Student: The target is a DUF4440 domain-containing protein from Pseudomonadota: MTTRRHALLAAATLPAAASAASEPGWPSADEIARRVEEARAAETAFAAAFAARDVAGFRRMLAPDTIWMGKAPLHGPDAVMTAWNGLLTSPKPPFSWSPDLVLVLPSGDLARTTGPVLDPDGKVTARFQSVWRRKPAGGWEIVFDFGTEVCR

The starting minibinder is: MSKKSFESRLSTLKYMFGGLTEEEVEEVLKNPEGYIKLYDELEEEGIDSFIDAIRIALGLPPSSKSPKIIKRYKKTLKEKEEEAK

Computed backbone of the complex, before any changes:
Amino acid sequence: MTTRRHALLAAATLPAAASAASEPGWPSADEIARRVEEARAAETAFAAAFAARDVAGFRRMLAPDTIWMGKAPLHGPDAVMTAWNGLLTSPKPPFSWSPDLVLVLPSGDLARTTGPVLDPDGKVTARFQSVWRRKPAGGWEIVFDFGTEVCR
Amino acid sequence: MSKKSFESRLSTLKYMFGGLTEEEVEEVLKNPEGYIKLYDELEEEGIDSFIDAIRIALGLPPSSKSPKIIKRYKKTLKEKEEEAK
Repeated sequence: MTTRRHALLAAATLPAAASAASEPGWPSADEIARRVEEARAAETAFAAAFAARDVAGFRRMLAPDTIWMGKAPLHGPDAVMTAWNGLLTSPKPPFSWSPDLVLVLPSGDLARTTGPVLDPDGKVTARFQSVWRRKPAGGWEIVFDFGTEVCR
Repeated sequence: MSKKSFESRLSTLKYMFGGLTEEEVEEVLKNPEGYIKLYDELEEEGIDSFIDAIRIALGLPPSSKSPKIIKRYKKTLKEKEEEAK
């Protein structure tokens, strides 16, 4: 019987990278990573509220001081909801989106989300750009939003 | 372009910088088939911006400074003037 090798330890026993302390008053790197995933989930839930024709759920994500860029800026949730009324109340959603990039500032209080906007045939027609603010009790609210065209 | 895809893309223009007003979107929706036809012609000519194609179709100045797009806008204005005679 030939000699058997026991490969009992294939993984390196590397020292854990020392966690660098964040600036005083700023969250740790681990907390920032968690907040990135919370912001991703917030954007995903926002898109889901739109798809579900959940007008109240859509409005709840808007900061009271939100500014949305349409043809001209829309200031506040009432202006946004008025401009988007047709988009929100049609029997089927006229488009869908999902985030493919989420960044959170090192201070942990602002997130930037972006991703593709798809037509009902699944074609990418635009990208959304959103900025979210973290509330003191946790959770995210939208403070800026706009879309940019994707050309063929 | 299908009517469904056209209406979907049109609906996004209201929230884009340099896009369309609600009134302009409503004007397009009065004759979506006519605007789809003109868009298809512009697309075949190489106008690859949906915003500017629809603005040209409405007789509005394009948002792009591209010489090709500006030239096509001026051509469309001349065509609309000739049709009005």

All structures and binding outcomes here are computed predictions, not measurements.

Binder K4 touches target P120 and forms a salt bridge with D121; binder S8 hydrogen-bonds to target P94's backbone and touches D119 and P120. Which way does binding move with K4E+S8F?

Tutor: Downward, the predictions say, so the starting design remains the incumbent. No reliable pose emerges. Phenylalanine loses serine's hydroxyl and may crowd this target loop, though neither substitution is isolated.

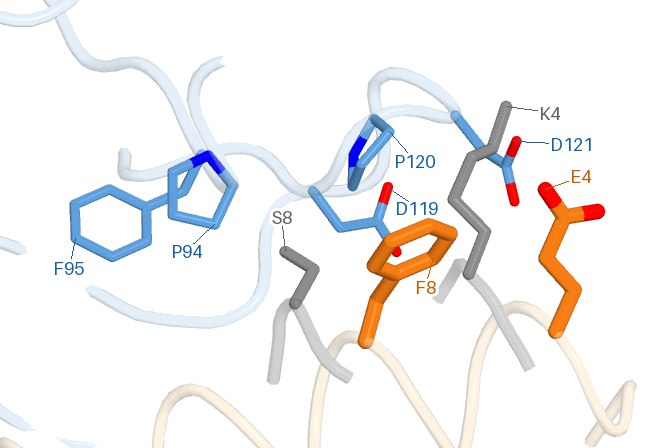
K4E+S8F near target P94, D119, P120 and D121, with old side chains gray, new ones orange and target residues blue. Throughout, dashed lines are the polar contacts of just the one model drawn; the description keeps to bonds found in a majority of the models.

Student: Binder R9 touches target T125 and pairs with E149, near the like-charged K123; binder T12 meets target F95. Is binding enhanced by R9K+T12I?

Tutor: No, predicted binding is essentially unaltered, and the incumbent stays. K9 hydrogen-bonds to target T125, perhaps offsetting the lost salt bridge, while I12 still meets target F95.

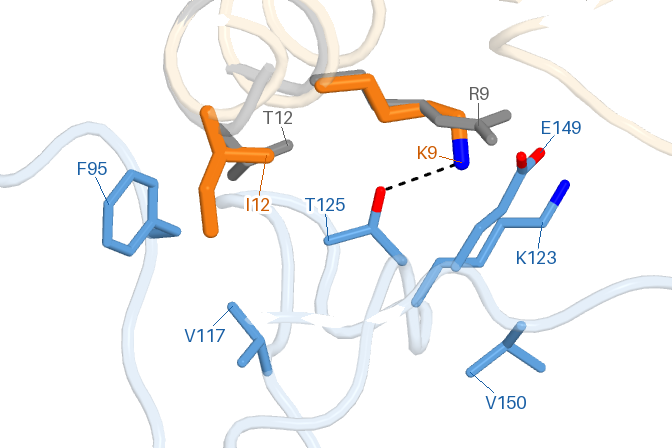
R9K+T12I beside target F95, K123, T125 and E149.

Student: Binder K4 pairs with target D121, and binder S49 hydrogen-bonds to target E149. Does K4R+S49K improve recognition?

Tutor: No, modelled recognition worsens. The mutant cannot be placed with confidence, so contacts offer no explanation. Positive charge near acidic partners apparently is not enough.

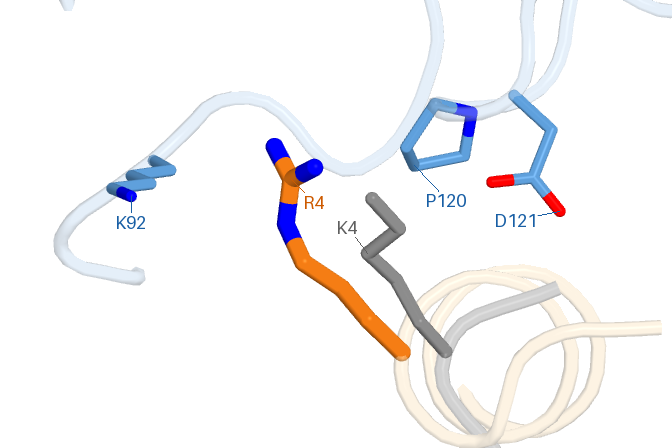
K4R with target K92, P120 and D121.

Student: Binder D48 grazes target E149, C151 and R152, while binder I51 holds target E149 through packing and a backbone hydrogen bond. Tell me whether D48M+I51N gains or loses affinity.

Tutor: Neither; predicted affinity is about the same, and the pair is dropped. M48 rests against target R152 and N51 keeps the backbone bond. The added packing may balance the loss of I51's packing and binder R9's salt bridge.

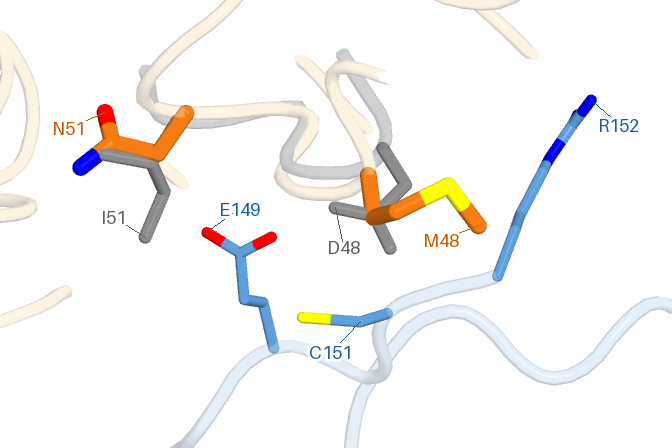
D48M+I51N alongside target E149, C151 and R152.

Student: Binder Y15 lies against target W84, and binder L20 brushes target K71. Where does Y15M+L20Q take binding?

Tutor: Downward in the model, with no dependable complex. Flexible methionine may be a poor replacement for a ring against tryptophan, although L20Q could contribute.

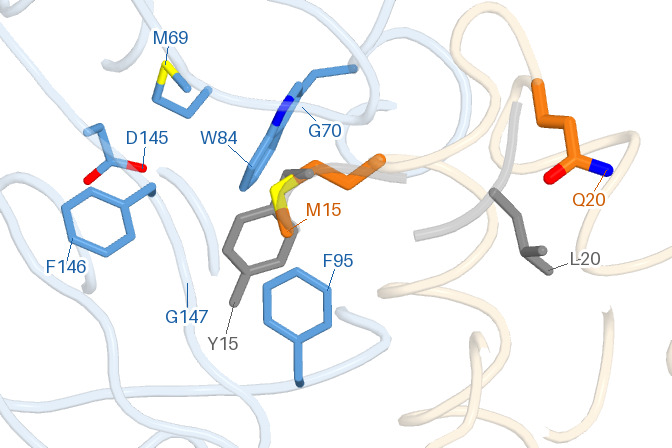
Y15M+L20Q laid onto the incumbent's pose, near target M69, W84, F95 and G147.

Student: Binder K14 skims target G70, K71 and A83; binder F50's backbone hydrogen-bonds to target E149. Does K14H+F50E enhance binding?

Tutor: No, it is predicted to diminish, and the arrangement is uncertain. Glutamate might repel target E149 or unsettle the binder's fourth helix, but its effect cannot be separated from K14H.

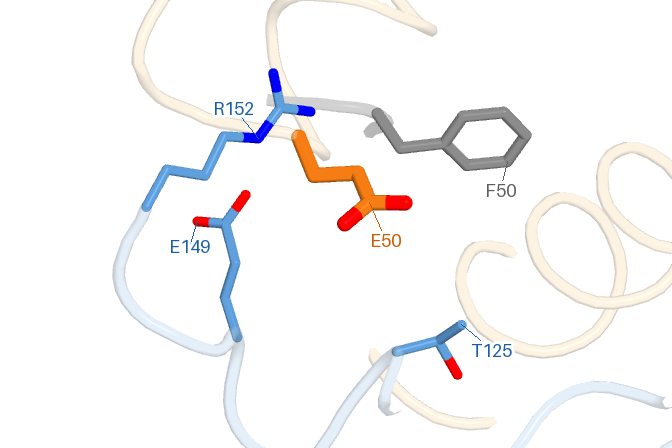
F50E with target T125, E149 and R152.

Student: Binder E43 forms a salt bridge with target R152, and binder S49 hydrogen-bonds to target E149. Is recognition better with E43I+S49V?

Tutor: No, computed recognition worsens, without a trustworthy pose. Neither hydrophobic replacement can make those polar interactions, which plausibly explains the decline.

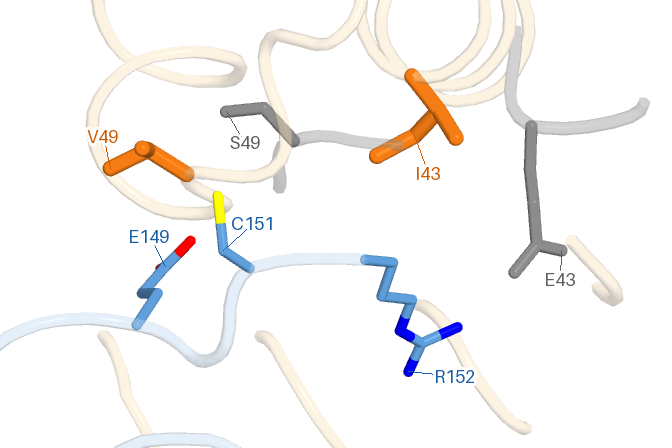
E43I+S49V near target E149, C151 and R152.

Student: Binder loop residues G19 and L20 only graze target K71. Does G19Q+L20W gain or lose affinity?

Tutor: It loses predicted affinity, and no convincing placement emerges. Such faint contacts explain little; the loop may need glycine's flexibility or lack room for tryptophan.

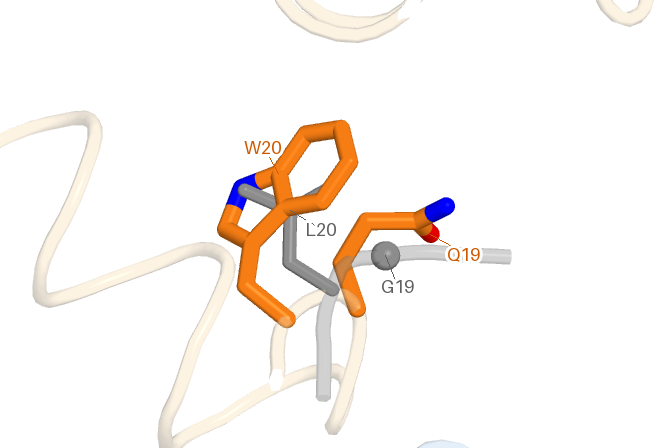
G19Q+L20W, with no target residue close enough to draw.

Student: Binder S5 hydrogen-bonds to target D119, and binder D48 lightly contacts target E149, C151 and R152. Which direction does binding move with S5E+D48V?

Tutor: Downward, as modelled, and the pose is unresolved. Replacing a hydrogen-bond donor with negative charge beside target D119 is a plausible cause, though D48V may share the blame.

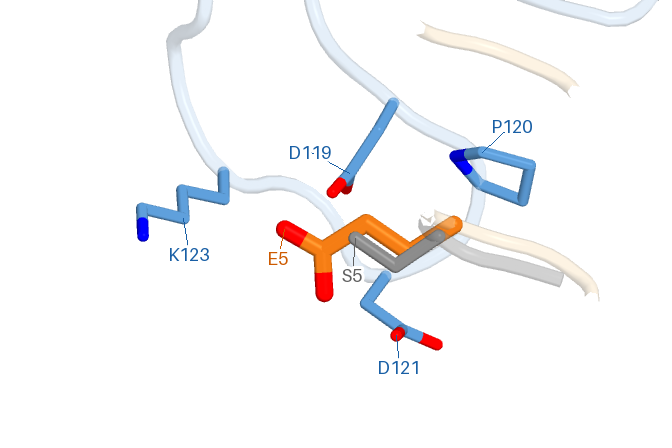
S5E laid onto the incumbent's pose, beside target D119, P120, D121 and K123.

Student: Binder K4 and S8 contact target P94 and the D119 to D121 loop. Is binding enhanced by K4E+S8N?

Tutor: No, it is predicted to stay about level, so the incumbent stands. E4 disengages, while N8 touches target P94 and P120. Binder E43 loses its salt bridge, but new backbone hydrogen bonds to target K71 and G147 may compensate. Since K4E+S8F fares worse, position 8 appears to suit asparagine better than phenylalanine.

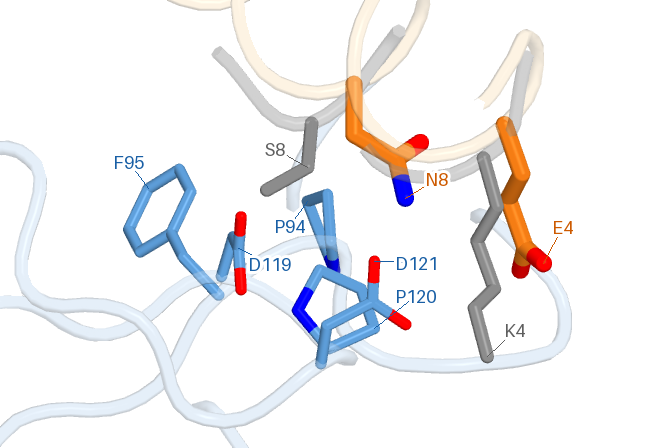
K4E+S8N near target P94, D119, P120 and D121.

Student: Binder Y15 rests on target W84, and binder F17 on target M69. Does Y15F+F17Y confer improved recognition?

Tutor: Yes, predicted recognition improves, and this mutant becomes the incumbent. F15 nestles among target W84, F95 and G147, bonding backbone to backbone with G147. Y17 still meets target M69, while binder R9 loses its salt bridge. Shedding the hydroxyl may let ring 15 settle into a hydrophobic pocket, though the gain belongs to the pair.

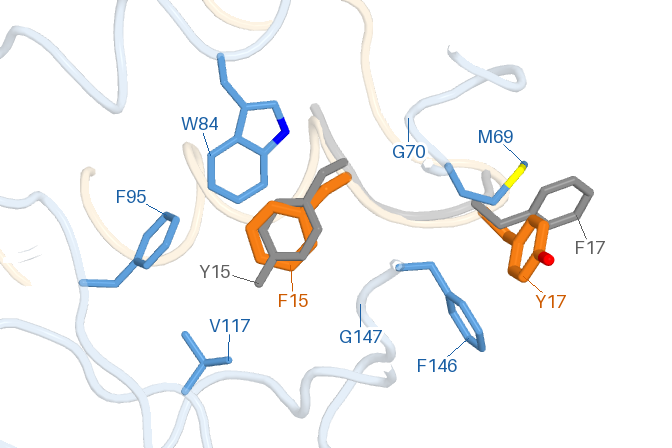
Y15F+F17Y among target M69, W84, F95 and G147.

Student: Binder K4 now touches just target P120, and binder M16 lies along target G147, T148 and E149. Tell me whether K4E+M16F gains or loses affinity.

Tutor: It loses a great deal of predicted affinity. E4 has no lasting contact. F16 additionally reaches target A126, but binder F15 loses its backbone bond, and binder S8 and Y17 lose packing against target D119 and M69, respectively. Despite some new contacts elsewhere, the rigid ring may be displacing its neighbours.

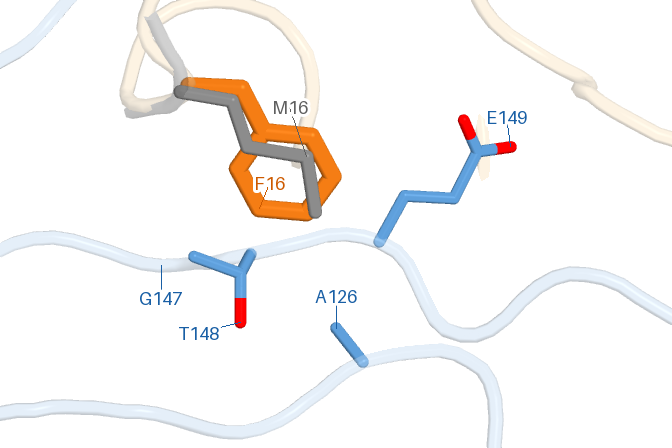
M16F against target A126, G147, T148 and E149.

Student: Binder Y17 contacts target M69, and binder R55 sits near the like-charged target K71. Which way does binding go with Y17A+R55M?

Tutor: Upward in the predictions, making this the incumbent. A17 only brushes target M69, G70 and K71, and M55 makes no persistent target contact. Relief of charge repulsion or of crowding in the loop could explain it; a ring at 17 appears dispensable.

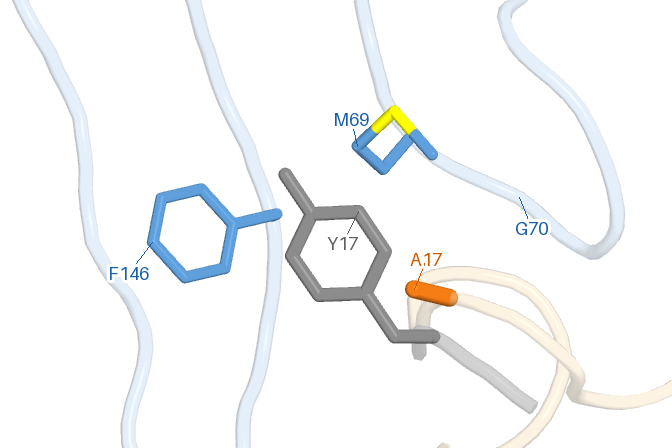
Y17A beside target M69, G70 and F146.

Student: Binder G18 shares a backbone hydrogen bond with target K71, and binder I51 still holds target E149. Does G18P+I51E enhance binding?

Tutor: No, modelled binding is greatly diminished. The backbone bonds survive, but E51 puts negative charge beside target E149, binder R9 nears target K123, and binder T12 leaves target A126. Repulsion is a likely factor, and proline may also strain the loop.

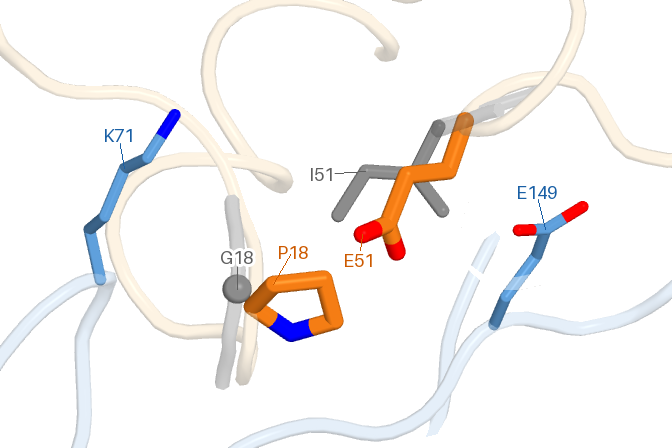
G18P+I51E with target K71 and E149.

Student: Binder M16 lines target G147 to E149, and binder I51 leans on target E149. Does M16F+I51S improve recognition?

Tutor: No, computed recognition worsens sharply. F16 reaches target A126 and S51 adds a hydrogen bond to target E149, yet the binder's first helix loses contacts with target L87, F95 and A126. Both mutants carrying M16F fall steeply, suggesting that the ring disturbs the fit, although it never appears alone.

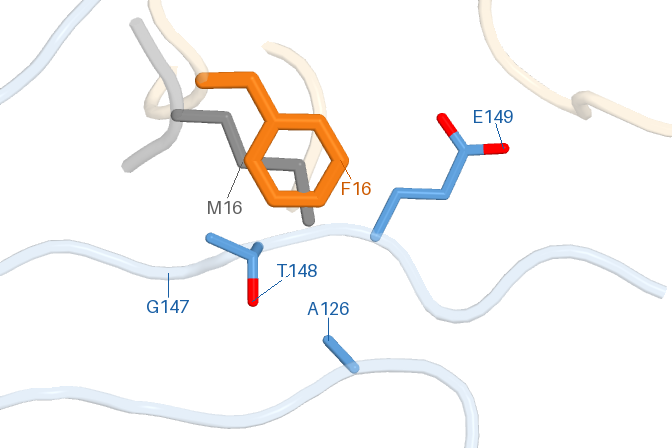
M16F near target A126, G147, T148 and E149.

Student: Binder T21 touches target K71, while binder S63 has no stable target partner. Does T21D+S63K gain or lose affinity?

Tutor: It gains predicted affinity and becomes the incumbent. D21 adds a salt bridge to target K71, and binder G18's backbone bond shifts from target K71 to G70. K63 remains unengaged, so the new charge pair is the likelier cause, though it is not isolated.

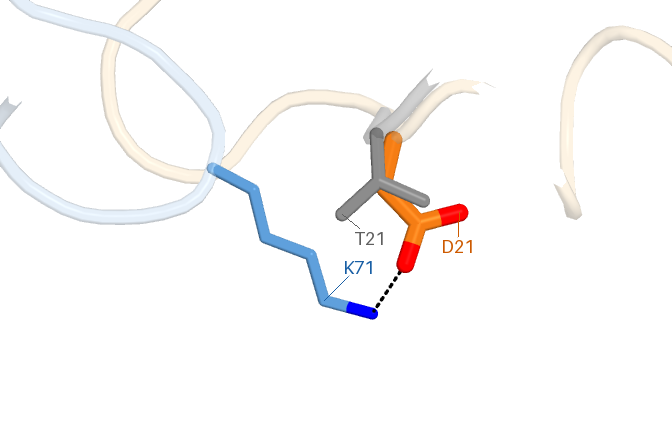
T21D beside target K71.

Student: Which design is best overall?

Tutor: The one carrying Y15F+F17A+T21D+R55M+S63K, predicted to bind far better than the start, with a confidently modelled interface: MSKKSFESRLSTLKFMAGGLDEEEVEEVLKNPEGYIKLYDELEEEGIDSFIDAIMIALGLPPKSKSPKIIKRYKKTLKEKEEEAK

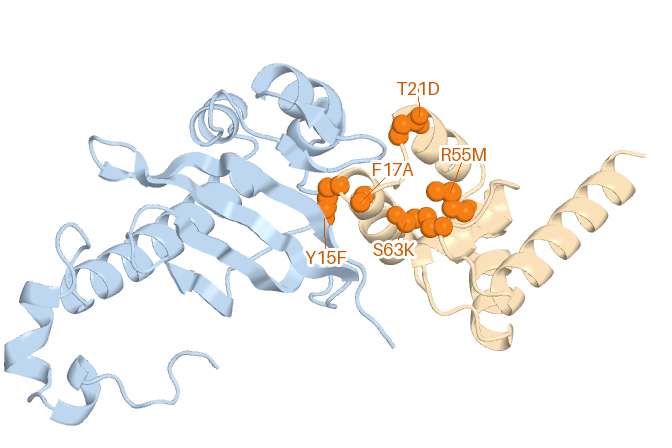
The final complex, with the target pale blue, the binder pale orange and side chains differing from the start as orange spheres.

Student: What does this target want from a binder?

Tutor: The predictions favor phenylalanine at binder position 15, against target W84, F95, V117 and G147, and flexible methionine at 16 along target G147 to E149. Alanine suffices at 17. Around target K71, they favor acidic binder residues D21 and E24, with an uncharged side chain at 55.

On the binder's first helix, K4 pairs with target D121, while small, polar S5 and S8 hydrogen-bond to target D119 and P94. Target E149 is held by binder S49 and the backbones of F50 and I51.

Because the substitutions come in pairs, individual preferences remain inferences. Still, the predictions argue against phenylalanine at binder positions 8 or 16, acids at 5, 50 or 51, and replacing S49 or the loop glycines G18 and G19.